# Binding an LprI family protein with an antibody Fv

The target is a lysozyme inhibitor LprI family protein from Methylobacterium, or possibly one domain of it. The site spans helical surfaces bearing acidic and hydrophobic side chains, together with adjoining loops.

Target sequence: MDDAEVGLAKAQDARQAKLDPNGRRNLDPAQKAWRRFRDLECQLETGYDAEHPDRNGSIMPMLIEECETAMTERRTRDLTDQLACPGGDMSCER

Starting Fv: VH: EVQLQQSGTVLARPGASVKMSCEASGYTAKFNAFHWVKQRPGQGLEWIGAIGTHRGTTSYIQKFKGKAKLTAVTSTTSVYMELSSLTNEDSAVYYCTLQDPHIQKDYWGQGTLVTVSA VL: EIVLTQSPVTLSVTPGDSVSLSCRASRDVGKLLHWFQQTSHESPRLLIKYATELSSGIPSRFSGSGSGTDFTLSINSVETEDFGMYFCQQRKDLPFTFGGGTKLEIK

Co-folded model of the target and the binder:
Amino acid sequence: MDDAEVGLAKAQDARQAKLDPNGRRNLDPAQKAWRRFRDLECQLETGYDAEHPDRNGSIMPMLIEECETAMTERRTRDLTDQLACPGGDMSCER
Amino acid sequence: EVQLQQSGTVLARPGASVKMSCEASGYTAKFNAFHWVKQRPGQGLEWIGAIGTHRGTTSYIQKFKGKAKLTAVTSTTSVYMELSSLTNEDSAVYYCTLQDPHIQKDYWGQGTLVTVSA
Amino acid sequence: EIVLTQSPVTLSVTPGDSVSLSCRASRDVGKLLHWFQQTSHESPRLLIKYATELSSGIPSRFSGSGSGTDFTLSINSVETEDFGMYFCQQRKDLPFTFGGGTKLEIK
Repeated sequence: MDDAEVGLAKAQDARQAKLDPNGRRNLDPAQKAWRRFRDLECQLETGYDAEHPDRNGSIMPMLIEECETAMTERRTRDLTDQLACPGGDMSCER
Repeated sequence: EVQLQQSGTVLARPGASVKMSCEASGYTAKFNAFHWVKQRPGQGLEWIGAIGTHRGTTSYIQKFKGKAKLTAVTSTTSVYMELSSLTNEDSAVYYCTLQDPHIQKDYWGQGTLVTVSA
Repeated sequence: EIVLTQSPVTLSVTPGDSVSLSCRASRDVGKLLHWFQQTSHESPRLLIKYATELSSGIPSRFSGSGSGTDFTLSINSVETEDFGMYFCQQRKDLPFTFGGGTKLEIK
């Protein structure tokens, strides 16, 4: 998990460095919304029961961490895919 | 209709290792765990351990640490258990199982029979 | 590790009898106690989940009760297909553990 968060932070910094002032203003709210989505999605995908927390058992932290790491790595790729193939830049052939 | 298909019967000698497989079909679990259970003839069920289906995080009961090794290929529905340094005590049926957290249903494989004999 | 103690070890009955099987946990497991049936040489199947909830497809003659450390599986009017082994399992704490089992056999 820590490695995935470090990777995401680096991807966000790299993306921010390439954005104009308007894009920089939009990035932070987009990341906040994505983090809330990640947390909720991982509750859905693991079957986390917020209304009956005593039903989750000690396996649930393991499953949540696997989900959050996977989604964070996916978000990192999403943030960097346009850097590898920026719109209008002639160095990208993909 | 979910099925867990396990690899076939193994005949092995003491001191050898065996690796068995479990594959889920018809199940779209994204973030779950496969569990492994041992049953010796005429005896009860023993939980061995679990492996996460996405990153392969493992948990073992102490008795099987160093005896059993669980592995998975990332993002697959296939998991493996390797038993090492086999003795007669390892002769058993080994089940894999999945627990569906959304409907609280269990899926069990058909079992893999391991027979250890001189 | 949470130890589950099942009693009796063996229960001999005639079809039509009603029976109760006990499972006691060494520590509080809340309602994260599940019951399994194993007949013949088949894989175990889930009968009761969360101590009291009947699993899908399980006949209503099966029921579960209890919470914390003391749990009961009841079978109202045993049928011939019910003979076999019954196991409790706790899923509160890793490592998960099973009870030693109760054999239900025909008298």

All structures and binding outcomes here are computed predictions, and none has been measured. Numbering is sequential along each chain. Binder residues are marked VH or VL, and unmarked residues belong to the target. Each mutant is built on the current lead, initially the starting Fv.

## CDR-H2 and its neighbours

In VH R55D/H102N, the original arginine touches target E66 and T69, hydrogen-bonds to E66 through its backbone and forms a salt bridge with E73. The histidine rests on E45. How would you characterise the impact on the bound state?

Result: The predicted bound state is greatly destabilised. No reliable pose emerges, so contacts cannot explain the loss, though an aspartate near E66 and E73 may be repelled.

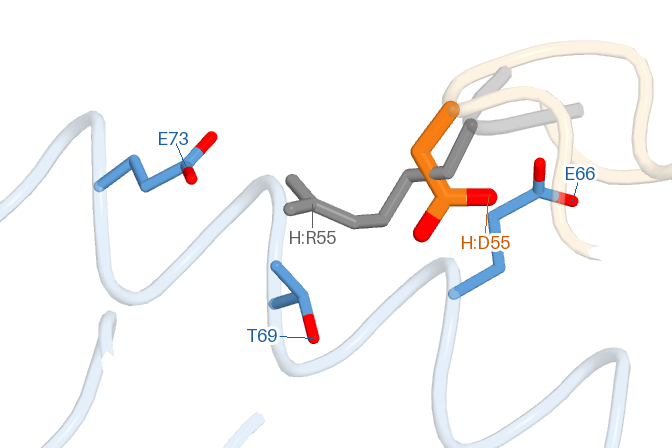
VH R55D is shown with the old side chain in gray, the new one in orange and target E66, T69 and E73 in blue. Dashes in these pictures mark polar contacts in a single prediction; the text counts only contacts that most of the models share.

VH H35L/G56Y replaces a histidine that grazes target I59 and a glycine that grazes E66. Does this mutant hold onto the target any differently?

Result: Yes, it is predicted to hold less well. The leucine still only brushes I59, while the tyrosine backbone bonds to E66 and VL K92 adds a bond to target S58. These contacts do not explain the decline.

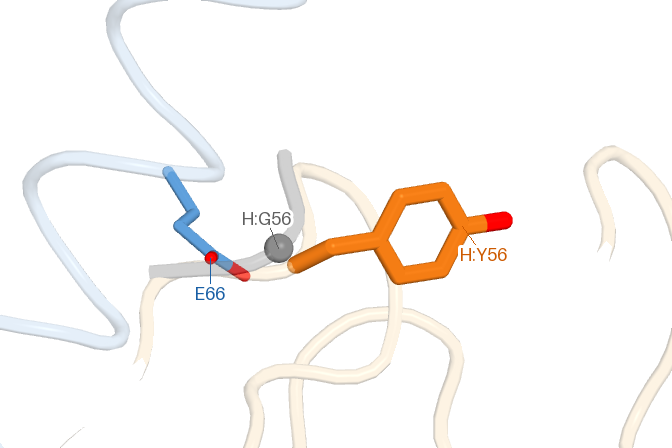
VH G56Y is shown beside target E66.

VH G52H adds a side chain where glycine scarcely meets target M62 and E66. What is the effect on affinity?

Result: Predicted affinity decreases. The histidine lies against M62, L63 and E66, but the backbones of VH H54 and VH T57 lose their hydrogen bonds to E66. The ring probably disturbs the loop's fit around that carboxylate.

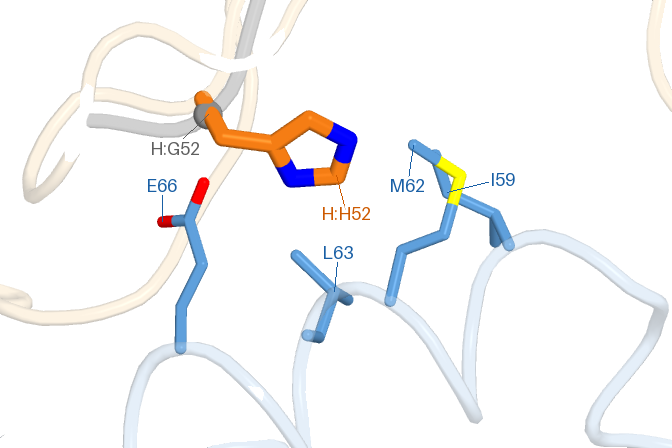
VH G52H is shown with target I59, M62, L63 and E66.

VH H54A/R55L alters residues whose backbones bond to target E66. The histidine also touches A70, while the arginine contacts E66 and T69 and pairs with E73. How should this mutant rank against the current lead?

Result: It ranks above in predicted binding and becomes the current lead. Both new residues touch E66 and keep their backbone bonds, and the leucine retains T69. The E73 salt bridge appears dispensable, although neither mutation can be credited alone.

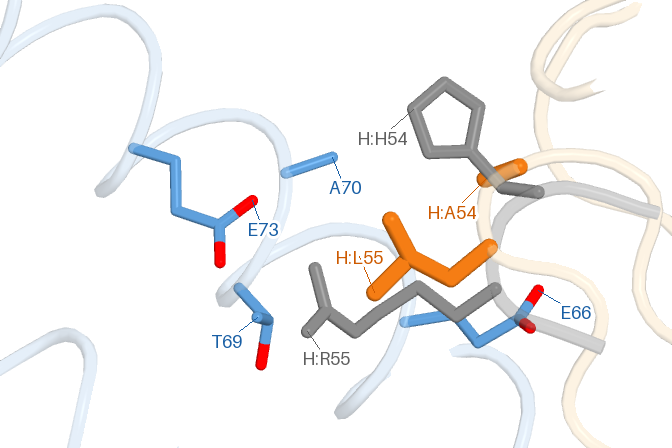
VH H54A/R55L is shown with target E66, T69, A70 and E73.

## The heavy-chain loops and CDR-L1

VH A33V/H35S changes an alanine lightly touching target I59, M62 and L63, and the histidine near I59. How is the thermodynamic favourability of binding affected?

Result: It goes down in the model. Valine packs against those hydrophobic residues, but serine makes no lasting contact. VL L94 leaves target I59, and VH H102 loses a bond to the target L44 backbone. Closer local packing may come at the expense of neighbouring loops.

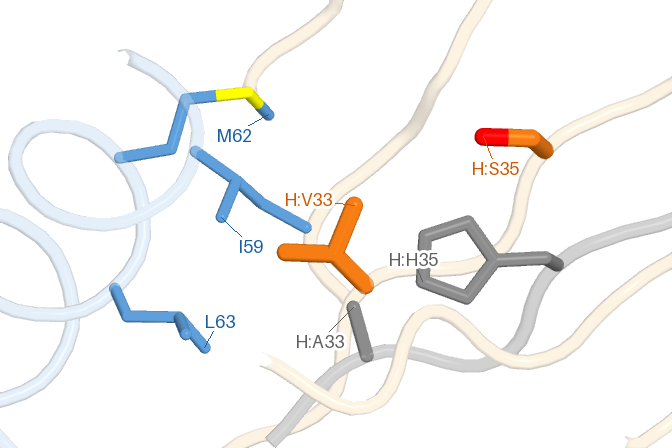
VH A33V/H35S is shown with target I59, M62 and L63.

VH G52Y/VL L32W enlarges the glycine near target M62 and E66 and a leucine resting on target R55. What happens to the bound state?

Result: The modelled bound state is strongly destabilised. Tyrosine reaches I59, M62, L63 and E66, while tryptophan spans D54 to G57 and bonds to the D54 backbone. However, VH T57 stops packing against target E66, and VL Y50 against target R55. The large rings may displace better-fitting contacts.

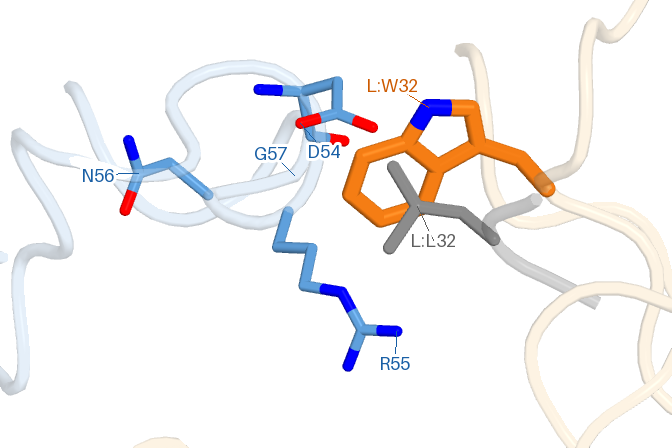
VL L32W is shown with target D54, R55, N56 and G57.

VH P101H replaces a CDR-H3 proline that sits against target G47. Does the binder's hold change?

Result: Yes, it is expected to hold on better, and the mutation is carried forward. Histidine meets target M60, while VH F31, VH H35 and VH H102 gain packing against target E66, I59 and G47, respectively. A longer side chain and a freer backbone may help the loops settle.

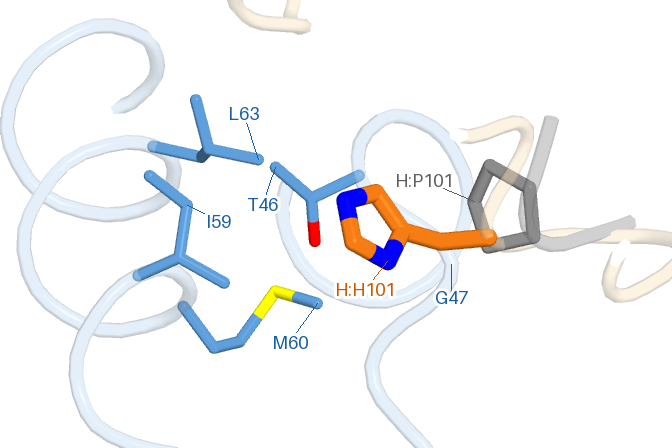
VH P101H is shown with target T46, G47, I59, M60 and L63.

VH F31N/G52T replaces a phenylalanine covering target E45, E66, C67 and A70, and the glycine beside M62 and E66. How does affinity respond?

Result: Computed affinity decreases sharply. Asparagine touches E45, T46 and C67 but gives up E66 and A70. Threonine touches M62 and bonds to E66, while VH A54 and VH T57 lose their backbone bonds to that glutamate. The new bond seems a poor substitute, though either mutation could contribute.

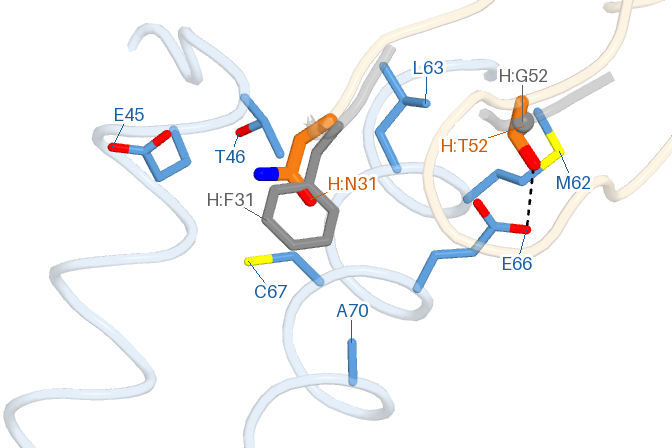
VH F31N/G52T is shown with target E45, T46, M62, L63, E66, C67 and A70.

VH G52N changes only that glycine, with its faint contacts to target M62 and E66. Where does this mutant rank against the current lead?

Result: It falls far below in predicted binding. Asparagine touches E66, but VH F31 loses target E66 and A70, and VH H35 loses target I59. Even a modest side chain here appears to unsettle CDR-H1.

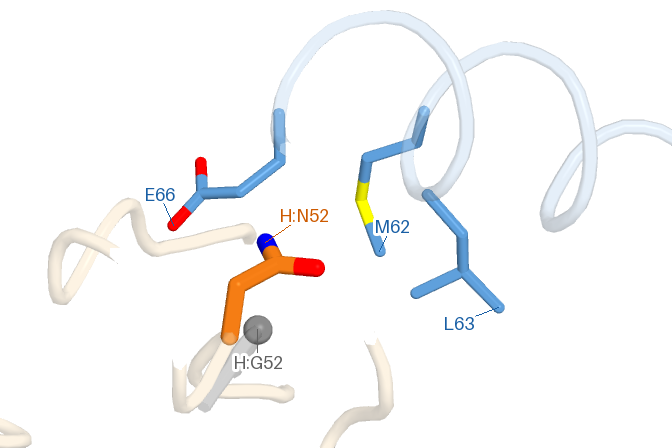
VH G52N is shown with target M62, L63 and E66.

## The CDR3 loops and the flanks of the site

VH I103T/VL F96E replaces an isoleucine with no persistent target contact and a phenylalanine lying against target I59. How does the favourability of binding change?

Result: It is predicted to go up, and both mutations join the current lead. Threonine remains out of contact, while glutamate hydrogen-bonds to target S58. Backbone bonding to S58 passes from VL K92 and VL L94 to VL R91, and VH A33 gains target I59. A carboxylate may suit this polar target loop, but its contribution cannot be separated from the threonine's.

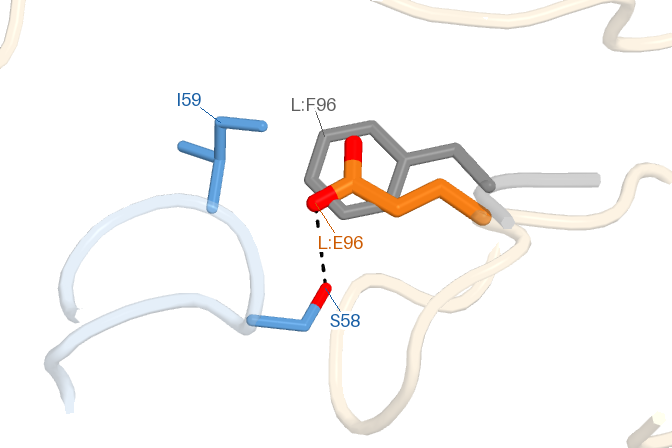
VL F96E is shown with target S58 and I59.

VH F31L/VL Y50F changes the ring covering target E45, E66, C67 and A70, and a tyrosine against target R55. What is the impact on the bound state?

Result: The predicted bound state is essentially unaltered, so the current lead stays. Leucine keeps E45 and C67, and the new phenylalanine keeps target R55. A smaller hydrophobic residue seems adequate at VH 31, and the tyrosine hydroxyl seems unnecessary.

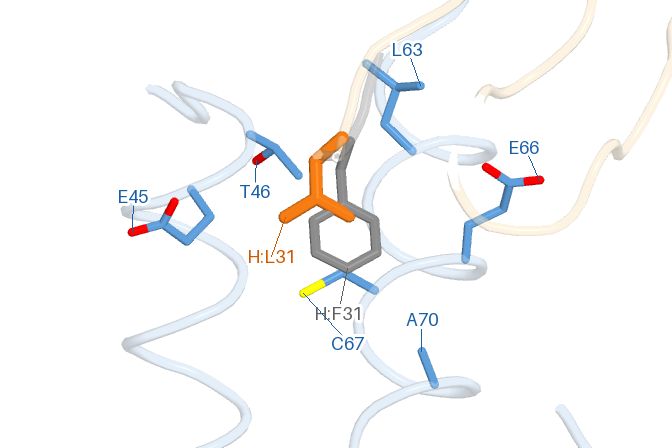
VH F31L is shown with target E45, T46, L63, E66, C67 and A70.

VH T58H replaces a threonine that just brushes target M62. Does the binder hold on any differently?

Result: Not really; the modelled hold is about the same, and the mutation is not kept. Histidine also only brushes M62, suggesting a peripheral position.

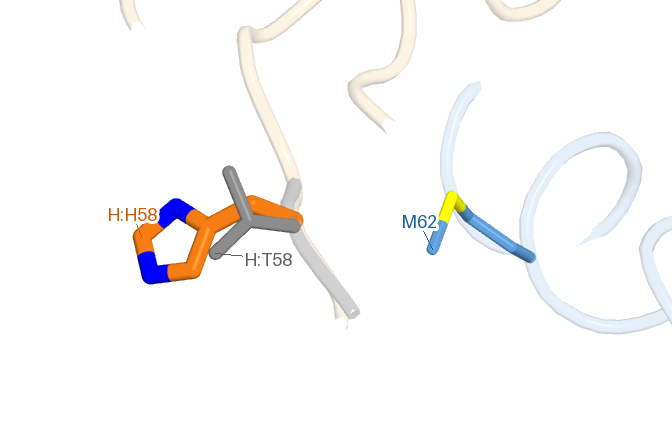
VH T58H is shown beside target M62.

In VH T57S/H101F, the original threonine touches target M62 and bonds to E66 through both backbone and hydroxyl. The histidine rests on M60. What is the effect on affinity?

Result: There is no discernible effect on predicted affinity, and the current lead stands. Serine preserves the threonine's contacts, probably because it keeps the hydroxyl. Phenylalanine spreads across G47, I59, M60 and L63, yet the pair brings no net benefit.

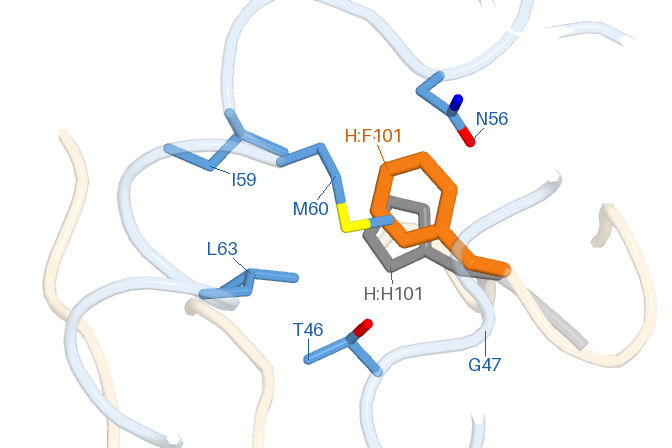
VH H101F is shown with target T46, G47, N56, I59, M60 and L63.

## The helix face around target E66

VH G52K puts a positive charge where glycine skims target M62 and E66. How should it rank against the current lead?

Result: It ranks far below in computed binding. Lysine lies along M62, L63 and E66 without forming a salt bridge. VH T57 loses its packing and its backbone bond to E66, which suggests crowding.

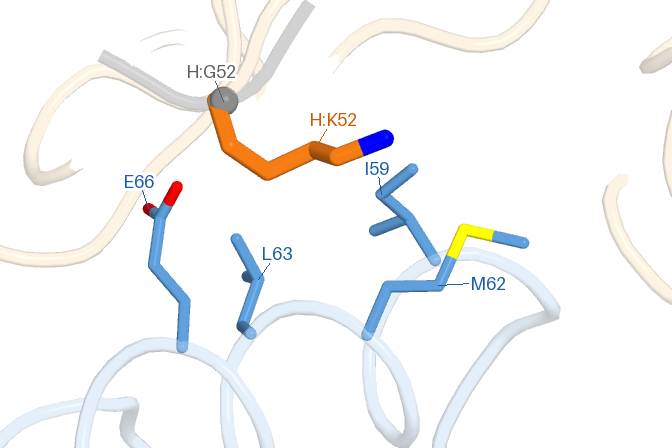
VH G52K is shown with target I59, M62, L63 and E66.

VH F31H/G52Y swaps the phenylalanine on target E45, E66, C67 and A70, and the glycine bordering M62 and E66. How is the favourability of binding affected?

Result: It is predicted to go down. Histidine meets E45, T46 and C67, and tyrosine covers I59, M62, L63 and E66. VH A33 and VH T57 lose packing against target I59 and E66, respectively, so the tyrosine may be displacing its neighbours, though the histidine could also matter.

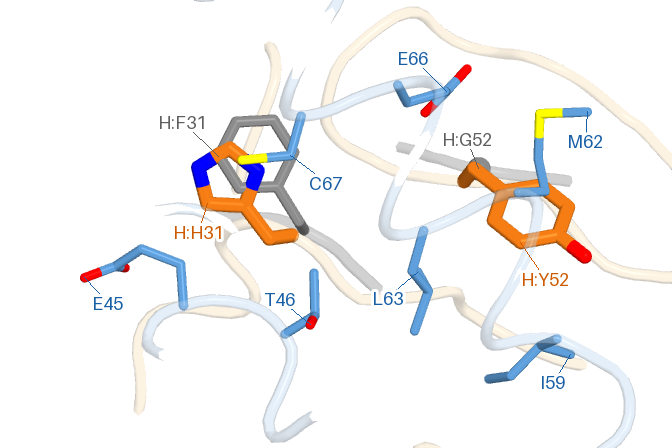
VH F31H/G52Y is shown with target E45, T46, I59, M62, L63, E66 and C67.

VH L55K replaces the leucine that touches target E66 and T69 and bonds to E66 through its backbone. How would you characterise the impact on the bound state?

Result: Its computed stability is about the same, and leucine is retained. Lysine keeps the E66 contacts and restores the E73 salt bridge, but loses T69. The charge pair may do little more than repay that loss and the cost of shedding water.

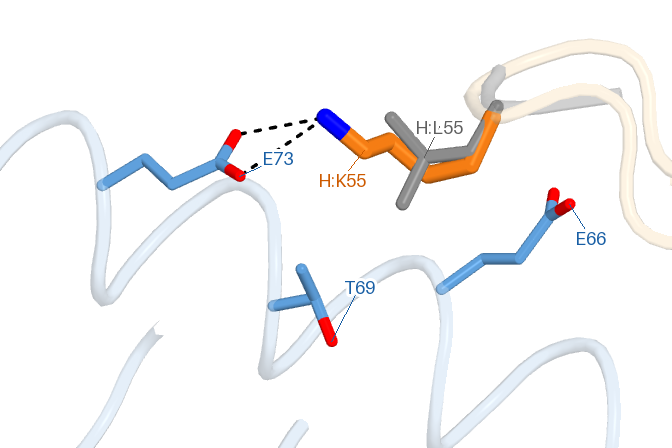
VH L55K is shown with target E66, T69 and E73.

## The whole interface

The best design carries VH H54A/R55L/P101H/I103T and VL F96E. It is predicted to bind far better than the starting Fv, with a confidently modelled interface.

Final Fv: VH: EVQLQQSGTVLARPGASVKMSCEASGYTAKFNAFHWVKQRPGQGLEWIGAIGTALGTTSYIQKFKGKAKLTAVTSTTSVYMELSSLTNEDSAVYYCTLQDHHTQKDYWGQGTLVTVSA VL: EIVLTQSPVTLSVTPGDSVSLSCRASRDVGKLLHWFQQTSHESPRLLIKYATELSSGIPSRFSGSGSGTDFTLSINSVETEDFGMYFCQQRKDLPETFGGGTKLEIK

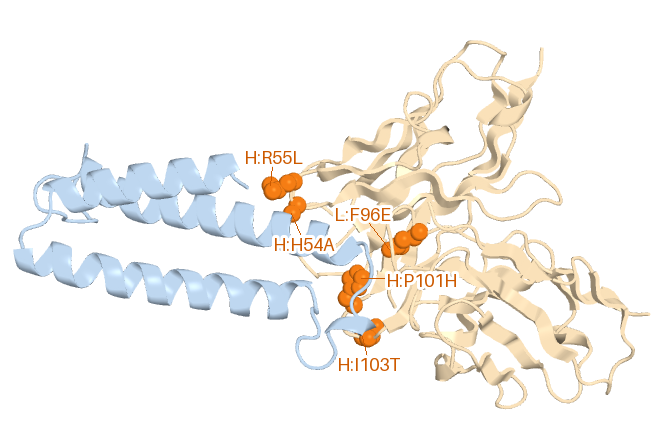
The final complex is shown with the target in pale blue, the binder in pale orange and the mutated side chains as orange spheres.

## What this target wants

The predictions favour a CDR-H2 whose backbone, from VH 54 to 57, hydrogen-bonds to target E66, supported by a small hydroxyl side chain at VH 57. Alanine at VH 54 works with either leucine or lysine at VH 55, so pairing with target E73 is optional.

Nearby, they favour a hydrophobic VH 31 against target E45 and C67, and a ring at VH 101 that reaches target M60. VH A33, VH H35 and VL L94 gather around target I59, while VH H102 bonds to the target backbone at L44 and G47. Target S58 takes polar partners in VL E96 and the VL R91 backbone. Target R55 lies against VL L32 and an aromatic VL 50, and pairs with VL E53.

Above all, the predictions favour keeping glycine at VH 52: every mutant with a side chain there fares worse, despite its new contacts. Evidence from paired mutations, which is less certain, also argues against an acid at VH 55 and against replacing VH H35.